# Substitutions in an antibody Fv against mouse cadherin-3

A loop aspartate, with a second aspartate on the strand beside it, gives an acidic edge to a site made largely of small and aliphatic side chains. The site lies on the target, a cadherin domain of the mouse cell-adhesion protein cadherin-3.

Target sequence: VPPSKVIEAQEGISIGELVCIYTAQDPDKEDQKISYTISRDPANWLAVDPDSGQITAAGILDREDEQFVKNNVYEVMVLATDSGNPPTTGTGTLLLTLTDINDHGP

Starting antibody Fv: VH: QVQLQESGPGLVKPSQTLSLTCSFSGFSLSANPMAVGWIRQPSGKGLEWLAHIYNNDTTAYNPSLKSRLTISKDTSKNQVSLKITSVTAADTAVYFCAHSRLPSQKFYYWGQGTLVTVSS VL: DIQMTQSTSSLSASVGDRVTITCRASQSIDKLVNWYQQKPGKAVKLLIYYASRLQSGVPSRFSGSGSGTDYTLTISSLQQEDFATYFCQQSLLLPTTFGQGTKLEIK

Modelled complex:
């Protein structure tokens, strides 16, 4: 069963930039190939690399968008399919806590 | 079958704007989730990513060159263009365009490249 | 920016040799490494993605491995057509960056 993950993501992150890496990989089975797809991303804000689980911004994340964001959280569902025979597909939940676009750097 | 071909001016004088065109077939930038990127290679040196443009007109640029780069597309002609302003001899390179997809930074198919020389 | 270093710029080998080309990243990149082959006058070719996965149509003598910061491309039995320049690329963060290349030459 793929894990659920809670992660912080800054709203206003540039398209193409890394949001997180989602993995269902069992560390004891590193030779097992896992394929990833997004099954629920209602705002179409994210894209996933099927090989690695790398998730990047594909739209402008907006924590004020009350249609999709509740309590600053944007919920995404990711499918993870193993390389078994037959392949097994599980669903994991990714909860993105959207933070203010405040940049503390110089 | 995916194919890309670059075209450019061959020779550009310093301080001018370099314009490049990538013509492609076998995919469409109006189709999700396609992207085209530009990569260059100075003679005897490595590869440097310059820019991407995605099917939704979103762009990404290498920050080291961002102020001089503009990437655009013409979906009716299956073309992507790159402009580099204020060129110097450091911009002399072979320029490639390449097919990619969101969120991928993998360049699946490349053109053959076009040499651009910046010289007085 | 993540720097990719291929410490060997040129490598001489004979047909039939086993060849290993290395690539080091300036930080961990979670296997988000691709390998490319470049021959003069030809389009660059994707060989390996996600550190170890073989792109369709690439001969099985090519393989990739590595984790963290250290990655390798291996050609198990070198063929005449394999003399080329090989580049690694990190695909974790923008700007995506490439190694300087390793030119594989006939001994």
């Amino acid at each position: 069963v793929p894990p659920s993950k809670v992660i912080e993501a800054q709203e206003g992150i540039s398209i193409g930039e890394l949001v997180c890496i989602y993995t269902a990989q069992d560390p004891d089975k590193e030779d097992q190939k896992i394929s990833y797809t997004i099954s629920r991303d209602p705002a179409n804000w994210l894209a996933v690399d099927p090989d690695s689980g790398q998730i990047t911004a594909a739209g402008i994340l907006d924590r004020e968008d009350e249609q999709f964001v509740k309590n600053n959280v944007y919920e995404v569902m990711v499918l993870a399919t193993d390389s078994g025979n037959p392949p097994t597909t599980g669903t994991g939940t990714l909860l993105l806590t959207l933070t203010d676009i405040n940049d503390h750097g110089p | 079958q995916v194919q890309l071909q670059e075209s450019g001016p061959g020779l550009v004088k310093p301080s001018q704007t370099l314009s490049l065109t990538c013509s492609f077939s076998g995919f469409s930038l109006s189709a999700n989730p396609m992207a085209v990127g530009w990569i260059r290679q100075p003679s005897g040196k490595g590869l440097e990513w310059l820019a991407h443009i995605y099917n939704n007109d979103t762009t990404a640029y290498n920050p080291s060159l961002k102020s001089r780069l503009t990437i655009s597309k013409d979906t009716s002609k299956n073309q992507v263009s790159l402009k580099i302003t204020s060129v110097t001899a450091a911009d002399t390179a072979v320029y490639f365009c390449a097919h990619s997809r969101l969120p991928s930074q993998k360049f699946y198919y490349w053109g053959q490249g076009t040499l651009v020389t910046v010289s007085s | 920016d993540i720097q990719m270093t291929q410490s060997t710029s040129s490598l001489s080998a004979s047909v039939g040799d086993r060849v290993t080309i290395t690539c080091r990243a300036s930080q961990s990149i979670d296997k988000l490494v691709n390998w490319y082959q470049q021959k003069p006058g030809k389009a660059v070719k994707l060989l390996i993605y996600y550190a170890s996965r073989l792109q369709s149509g690439v001969p099985s003598r090519f393989s990739g491995s590595g984790s963290g910061t250290d990655y390798t491309l291996t050609i198990s039995s070198l063929q005449q057509e394999d003399f080329a320049t090989y580049f690694c690329q990190q695909s974790l963060l923008l700007p995506t960056t490439f190694g300087q290349g390793t030119k594989l030459e006939i001994k």

All structures and outcomes here are computed, so each verdict describes the quality of a predicted interface and rests on no experiment. Antibody residues are marked heavy or light and numbered sequentially along each chain, not by an antibody scheme. Each variant is made from, and compared with, the best design so far, called the reference.

## 1. Heavy Y108Q

What happens when glutamine replaces this CDR-H3 tyrosine?

Heavy Y108Q ranks lower, and the starting design remains the reference. The substitution trades an aromatic ring for a flexible amide, but neither design can be placed reliably on the target, so contacts cannot explain the difference.

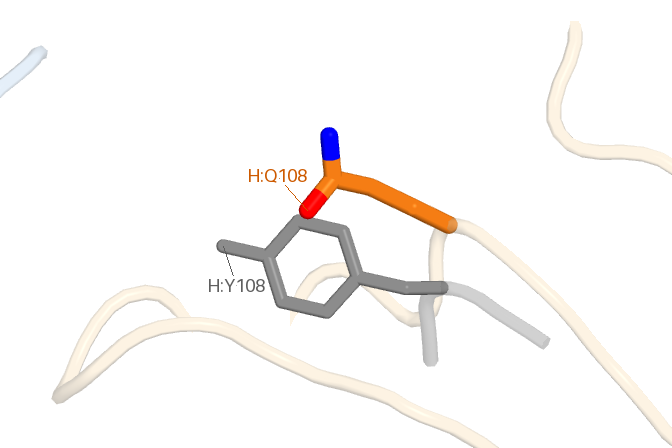
Close-up of heavy Y108Q, with the old side chain gray and the new one orange; target residues, blue when present, are too distant to appear. In every panel, a dashed line is a polar contact in that particular model; the discussion ignores those that don't recur across predictions.

## 2. Heavy N55W

How does the design fare with tryptophan in place of a CDR-H2 asparagine?

Heavy N55W is predicted to boost binding greatly, and this variant becomes the reference. With asparagine, the antibody has no dependable position on the target. With tryptophan it settles into one, and the new side chain rests against target A58. An alanine leaves room for a broad ring to approach, so the indole plausibly supplies a nonpolar contact that the small amide cannot.

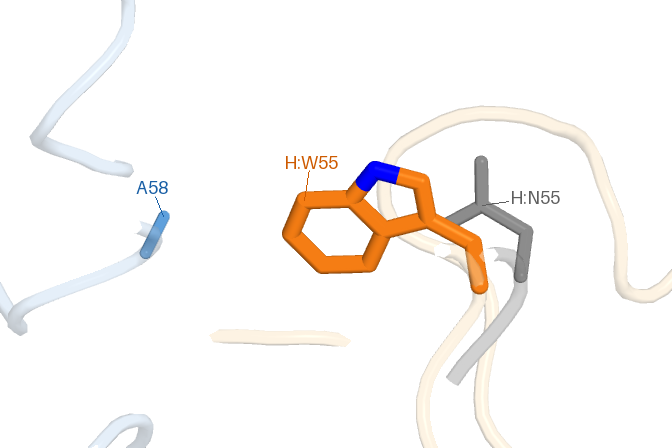
Heavy N55W beside target A58.

## 3. Heavy K106R

Does it matter which basic residue occupies this CDR-H3 position?

Predicted affinity increases with heavy K106R, which is carried forward. The lysine forms a salt bridge with target D51, whereas the arginine pairs with both D49 and D51 of the target. Its guanidinium group spreads positive charge over a wide, flat head, which probably suits neighboring carboxylates better than lysine's compact amino group.

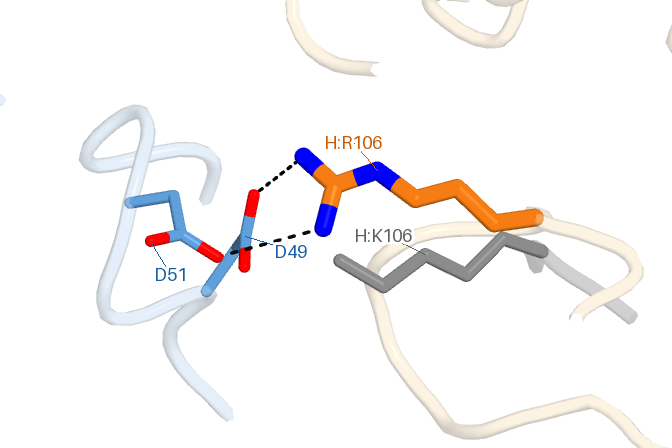
Heavy K106R with target D49 and D51.

## 4. Light D30G

What follows when a CDR-L1 aspartate becomes glycine?

The predicted effect of light D30G is negative, so the aspartate stays. Light D30 lies against target I21, while the glycine makes no lasting contact. The antibody also shifts, and heavy L102 loses touch with target A47. The side chain may help hold the Fv in position, although glycine's extra backbone freedom could also contribute.

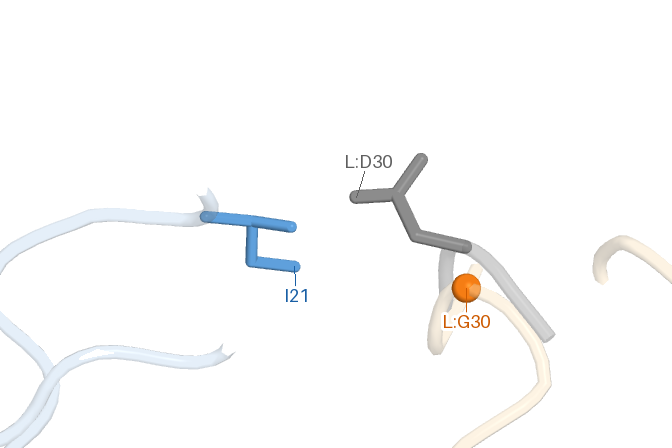
Light D30G near target I21.

## 5. Heavy P103V

How does valine compare with the proline in CDR-H3?

Heavy P103V ranks far lower and is set aside. The proline sits against target A47, V48, D49, Q54 and T56, all in strands, and with valine no reliable binding arrangement emerges. Valine is nonpolar and similar in size, so the missing feature is probably proline's ring, which restricts the backbone and presents a compact surface.

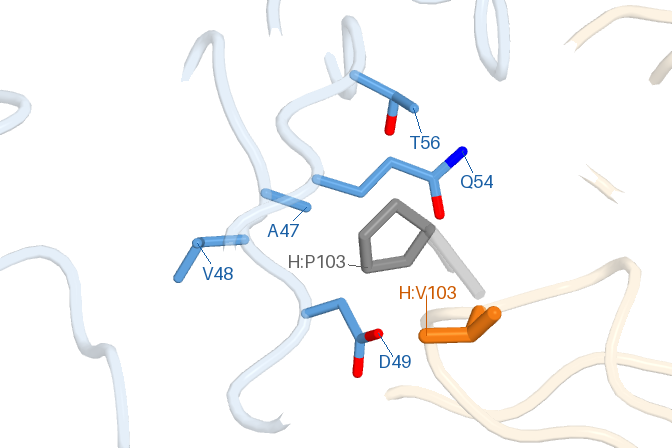
Heavy P103V laid onto the reference pose, with target A47, V48, D49, Q54 and T56.

## 6. Light S91G

What is the effect of glycine in place of this CDR-L3 serine?

Light S91G is predicted to be tolerated, ranking about level with the reference, which is unchanged. Serine and glycine both make a backbone hydrogen bond to target Q54. A main-chain interaction can survive the removal of a side chain, which likely explains why the hydroxyl is dispensable.

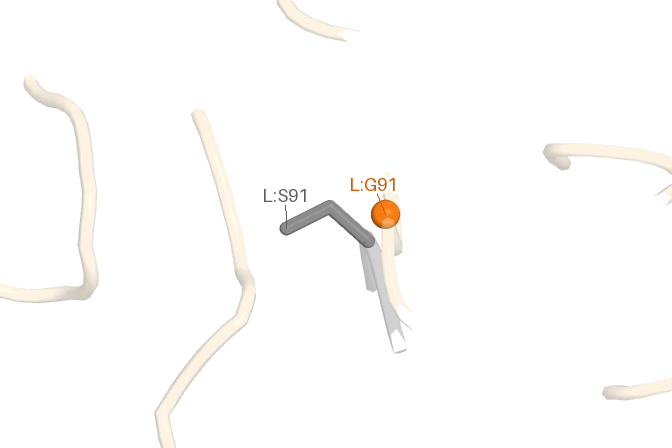
Light S91G, with no target residue near enough to be drawn.

## 7. Heavy N56W

What does a second tryptophan in CDR-H2 do, next to heavy W55?

Heavy N56W is predicted to diminish binding and is not kept. The asparagine hydrogen-bonds to the backbone of target A58. The tryptophan instead meets target L18, V19, C20 and I21, with the antibody docked differently. The bulky ring may not fit the earlier arrangement, and its new nonpolar contacts apparently do not repay what is lost.

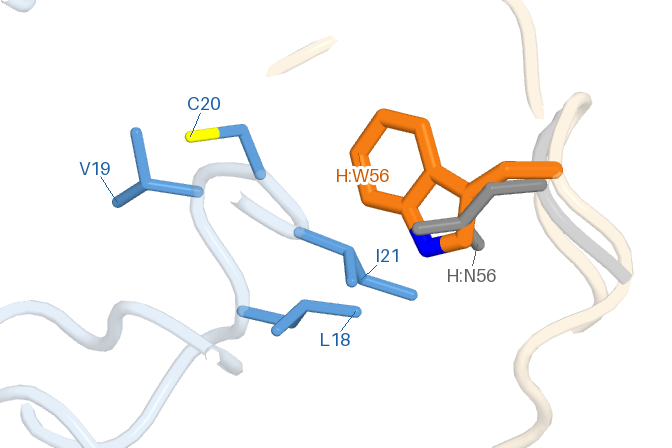
Heavy N56W with target L18, V19, C20 and I21, the old binder laid onto the new pose.

## 8. Heavy P103T

How does the design respond to threonine at the CDR-H3 proline?

Predicted affinity decreases sharply with heavy P103T, and the reference stands. Proline's contacts with target A47, V48, D49, Q54 and T56 give way to an uncertain placement of the whole antibody. Threonine is branched like valine but carries a hydroxyl, and their shared result suggests that shape and backbone constraint matter more here than polarity.

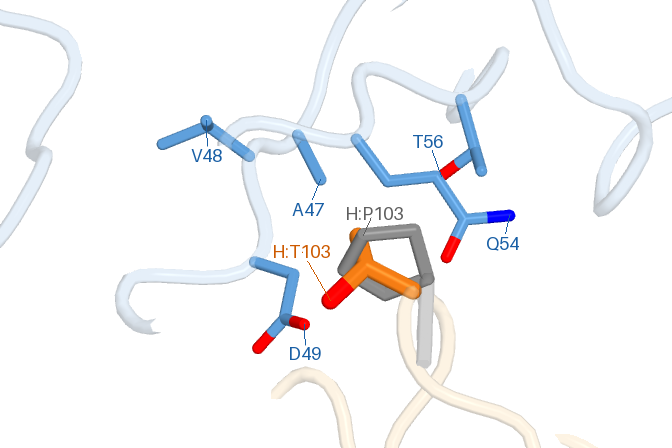
Heavy P103T among target A47, V48, D49, Q54 and T56.

## 9. Light Y50N

What comes of exchanging a CDR-L2 tyrosine for asparagine?

The predicted effect of light Y50N is neutral, and the reference keeps its tyrosine. The ring leans on target D51 and S52, whereas the asparagine hydrogen-bonds to target D49 and D51. Meanwhile, heavy R106 loses its salt bridge to target D51, and heavy L102 its contact with target A47. Gains and losses seem to cancel, so new hydrogen bonds are best judged alongside changes elsewhere.

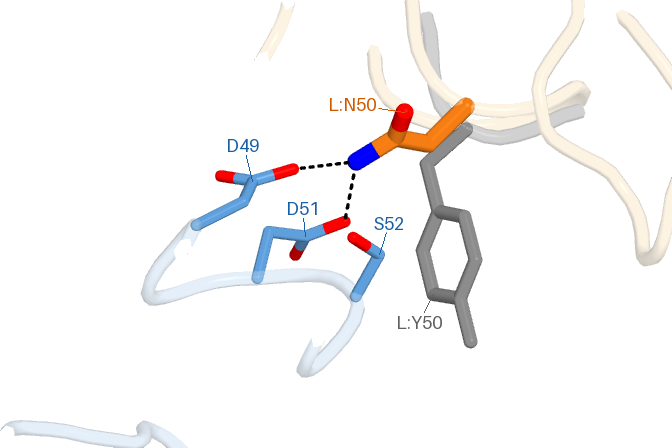
Light Y50N with target D49, D51 and S52.

## 10. Heavy R106Y

Where does a variant with tyrosine at this CDR-H3 arginine rank?

Heavy R106Y ranks far lower, so the arginine is retained. The reference has salt bridges from this position to target D49 and D51, while the variant finds no convincing fit. Tyrosine can donate a hydrogen bond but has no positive charge. Taken with the lysine result, this suggests that the acidic pair calls for a cation, preferably arginine.

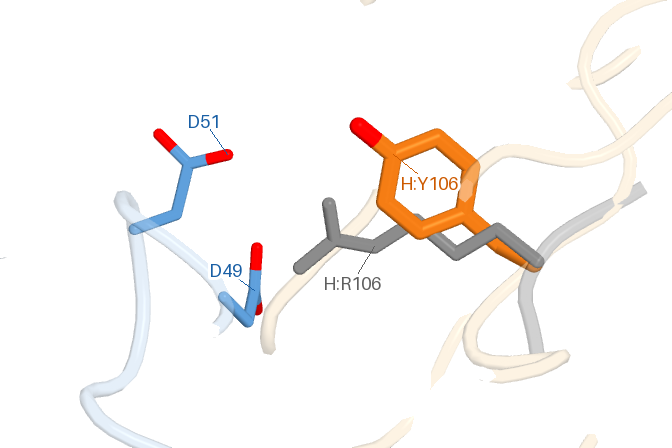
Heavy R106Y superimposed on the reference pose, with target D49 and D51.

## 11. Heavy L102N

What happens when a CDR-H3 leucine gives way to asparagine?

Heavy L102N is predicted to be severely damaging and is dropped. The leucine nestles against target A47 and A58, but the variant's position on the target is unresolved. Although roughly similar in shape, asparagine needs hydrogen-bond partners that alanine methyl groups cannot offer. Burying it here is probably costly.

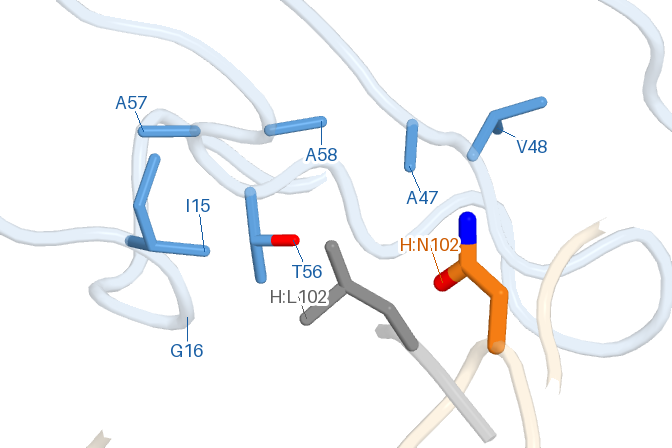
Heavy L102N laid onto the reference pose, with target I15, G16, A47, V48, T56, A57 and A58.

## 12. Heavy Y54N

How does asparagine compare with tyrosine in CDR-H2?

Heavy Y54N has a strongly negative predicted effect, leaving the reference as it is. The tyrosine touches target I15, and without it the complex cannot be modelled with confidence. An aromatic ring can cover an isoleucine as a short amide cannot, and it may also support its own loop. The same exchange is neutral at light Y50, so its cost depends on the surroundings.

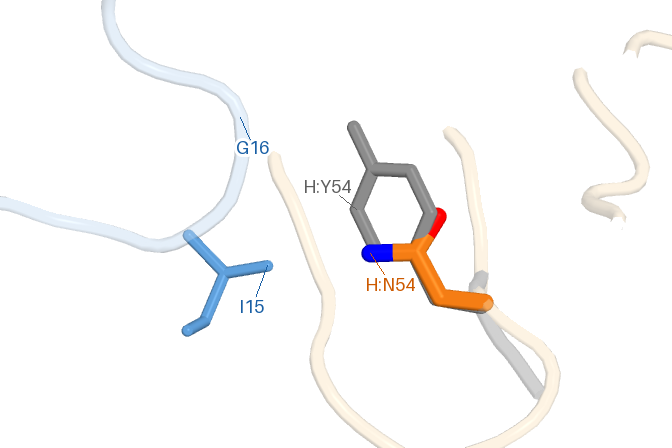
Heavy Y54N superimposed on the reference pose, with target I15 and G16.

## 13. Heavy P33L

What does leucine do in place of the CDR-H1 proline?

Heavy P33L is predicted to be advantageous and joins heavy W55 and R106 in the reference. The proline has no consistent contact with the target, while the leucine reaches target A47. Heavy L102 gives up its own contact with that alanine. The longer side chain may fill this nonpolar region better overall, though a handover of contacts only partly explains the gain.

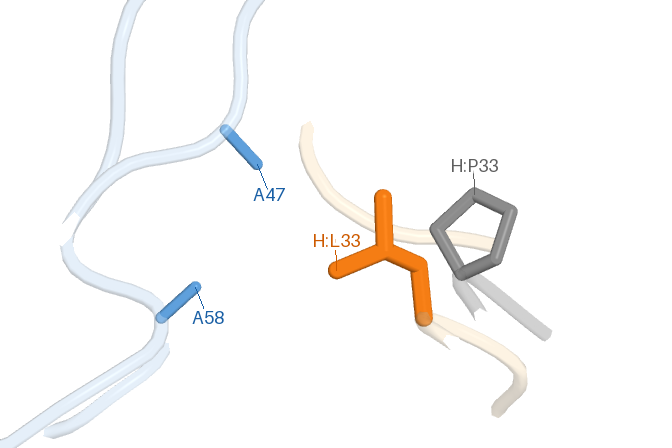
Heavy P33L with target A47 and A58.

## 14. Light D30N

What changes when the CDR-L1 aspartate becomes its uncharged counterpart?

Predicted affinity holds about steady with light D30N, and the reference stays the same. Asparagine contacts target I21 just as aspartate does, although light L32 loses its contact with that residue. Set beside the glycine variant, this implies that having a side chain here matters more than having a negative charge.

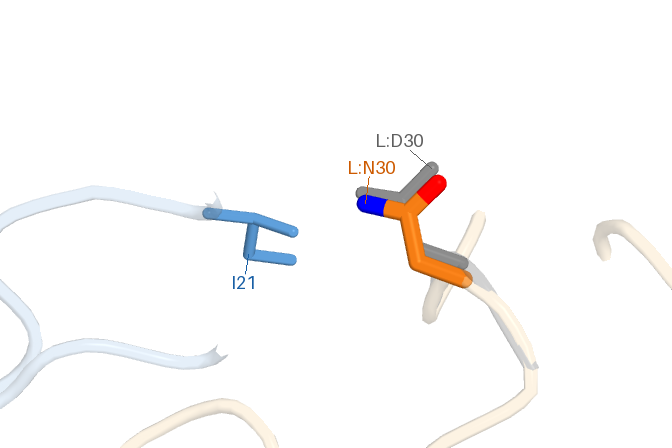
Light D30N next to target I21.

## 15. Heavy P103A

How does a smaller residue, alanine, fare at the CDR-H3 proline?

Heavy P103A is predicted to diminish binding greatly and is not adopted. In this reference, proline rests on target A47, V48, D49 and T56. Alanine still touches target A47, V48 and D49, and it makes a backbone hydrogen bond to target T56. Such similar contacts do not account for so large a drop, which may instead reflect the loss of proline's rigid ring.

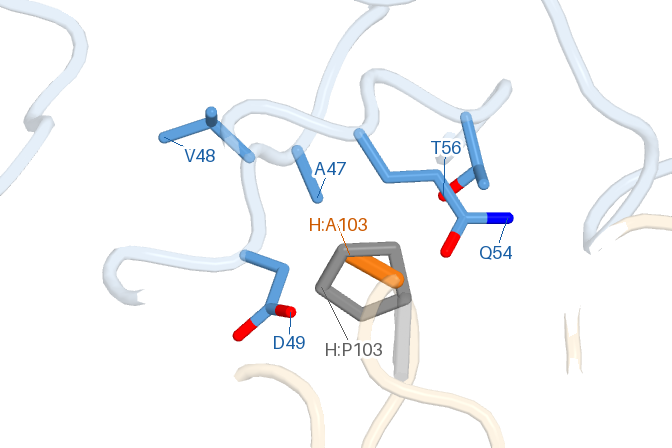
Heavy P103A with target A47, V48, D49, Q54 and T56.

## 16. Heavy P103T

What does threonine do at this position now that heavy L33 is present?

Heavy P103T again ranks far lower, and the proline stays. Where proline covers target A47, V48, D49 and T56, threonine leaves the antibody without a trustworthy placement. The CDR-H1 leucine apparently cannot make up for the shape that proline gives CDR-H3.

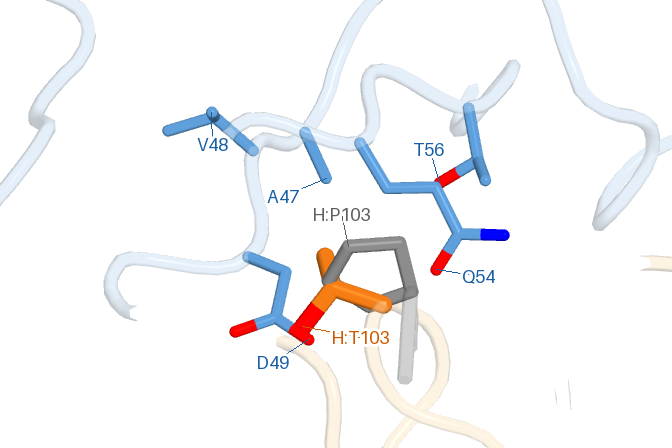
Heavy P103T alongside target A47, V48, D49, Q54 and T56.

## 17. Heavy W55N

What happens if this CDR-H2 tryptophan returns to asparagine?

Predicted affinity decreases with heavy W55N, so the tryptophan is kept. Its ring lies against target A58, while the asparagine holds no stable contact, which again points to useful nonpolar packing. The loss is less dramatic than the earlier gain from the opposite substitution, perhaps because heavy R106 and L33 now help support the interface.

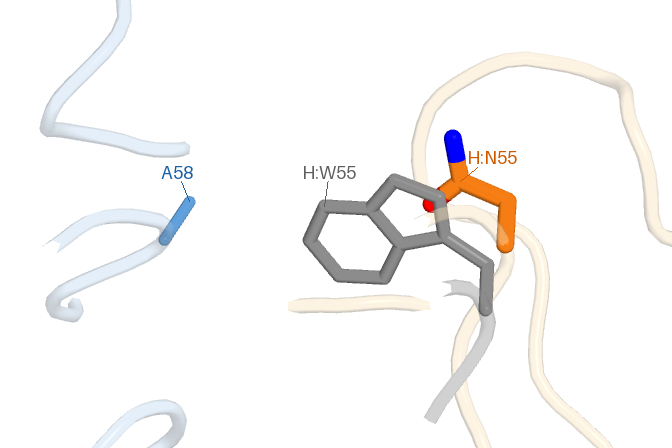
Heavy W55N beside target A58.

## The highest-ranked design

The best design carries heavy P33L, N55W and K106R, with the light chain unchanged. It ranks far higher than the start, and its interface is predicted with confidence.

Its sequence: VH: QVQLQESGPGLVKPSQTLSLTCSFSGFSLSANLMAVGWIRQPSGKGLEWLAHIYWNDTTAYNPSLKSRLTISKDTSKNQVSLKITSVTAADTAVYFCAHSRLPSQRFYYWGQGTLVTVSS VL: DIQMTQSTSSLSASVGDRVTITCRASQSIDKLVNWYQQKPGKAVKLLIYYASRLQSGVPSRFSGSGSGTDYTLTISSLQQEDFATYFCQQSLLLPTTFGQGTKLEIK

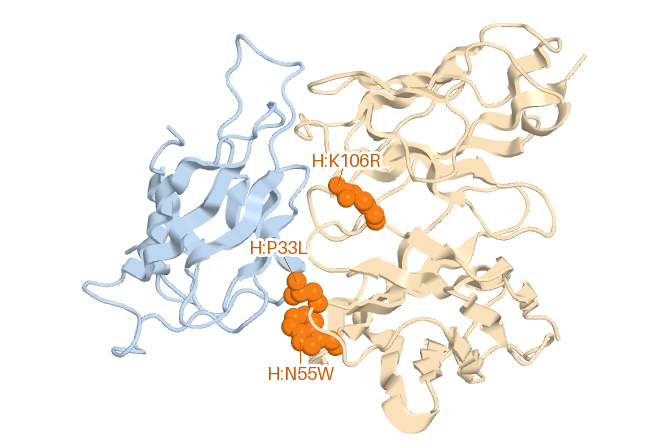
The whole final complex, with the target pale blue, the binder pale orange and the side chains that differ from the start as orange spheres.

## What this target wants from a binder

The predictions favor proline at heavy 103, against the target strands bearing A47, V48, D49 and T56, and arginine at heavy 106, facing target D49 and D51. Around target A47 and A58, they favor substantial nonpolar side chains: leucine at heavy 33 and 102, and tryptophan at heavy 55. Heavy Y54 and N56 are also preferred to the replacements tried, although neither is among the final design's modelled contacts.

The light chain covers the rest of the site. Light D30 and L32 meet target I21, the CDR-L3 leucines lie along target G16, L18 and I21, and light Y49, Y50 and R53 gather around target D51. The tested light positions are more forgiving, accepting asparagine at 30 or 50 and glycine at 91.

The predictions argue against replacing heavy P103, removing the charge at heavy 106, or putting a small polar side chain at heavy 54, 55 or 102. They also disfavor tryptophan at heavy 56 and glycine at light 30, both of which move the antibody on its target.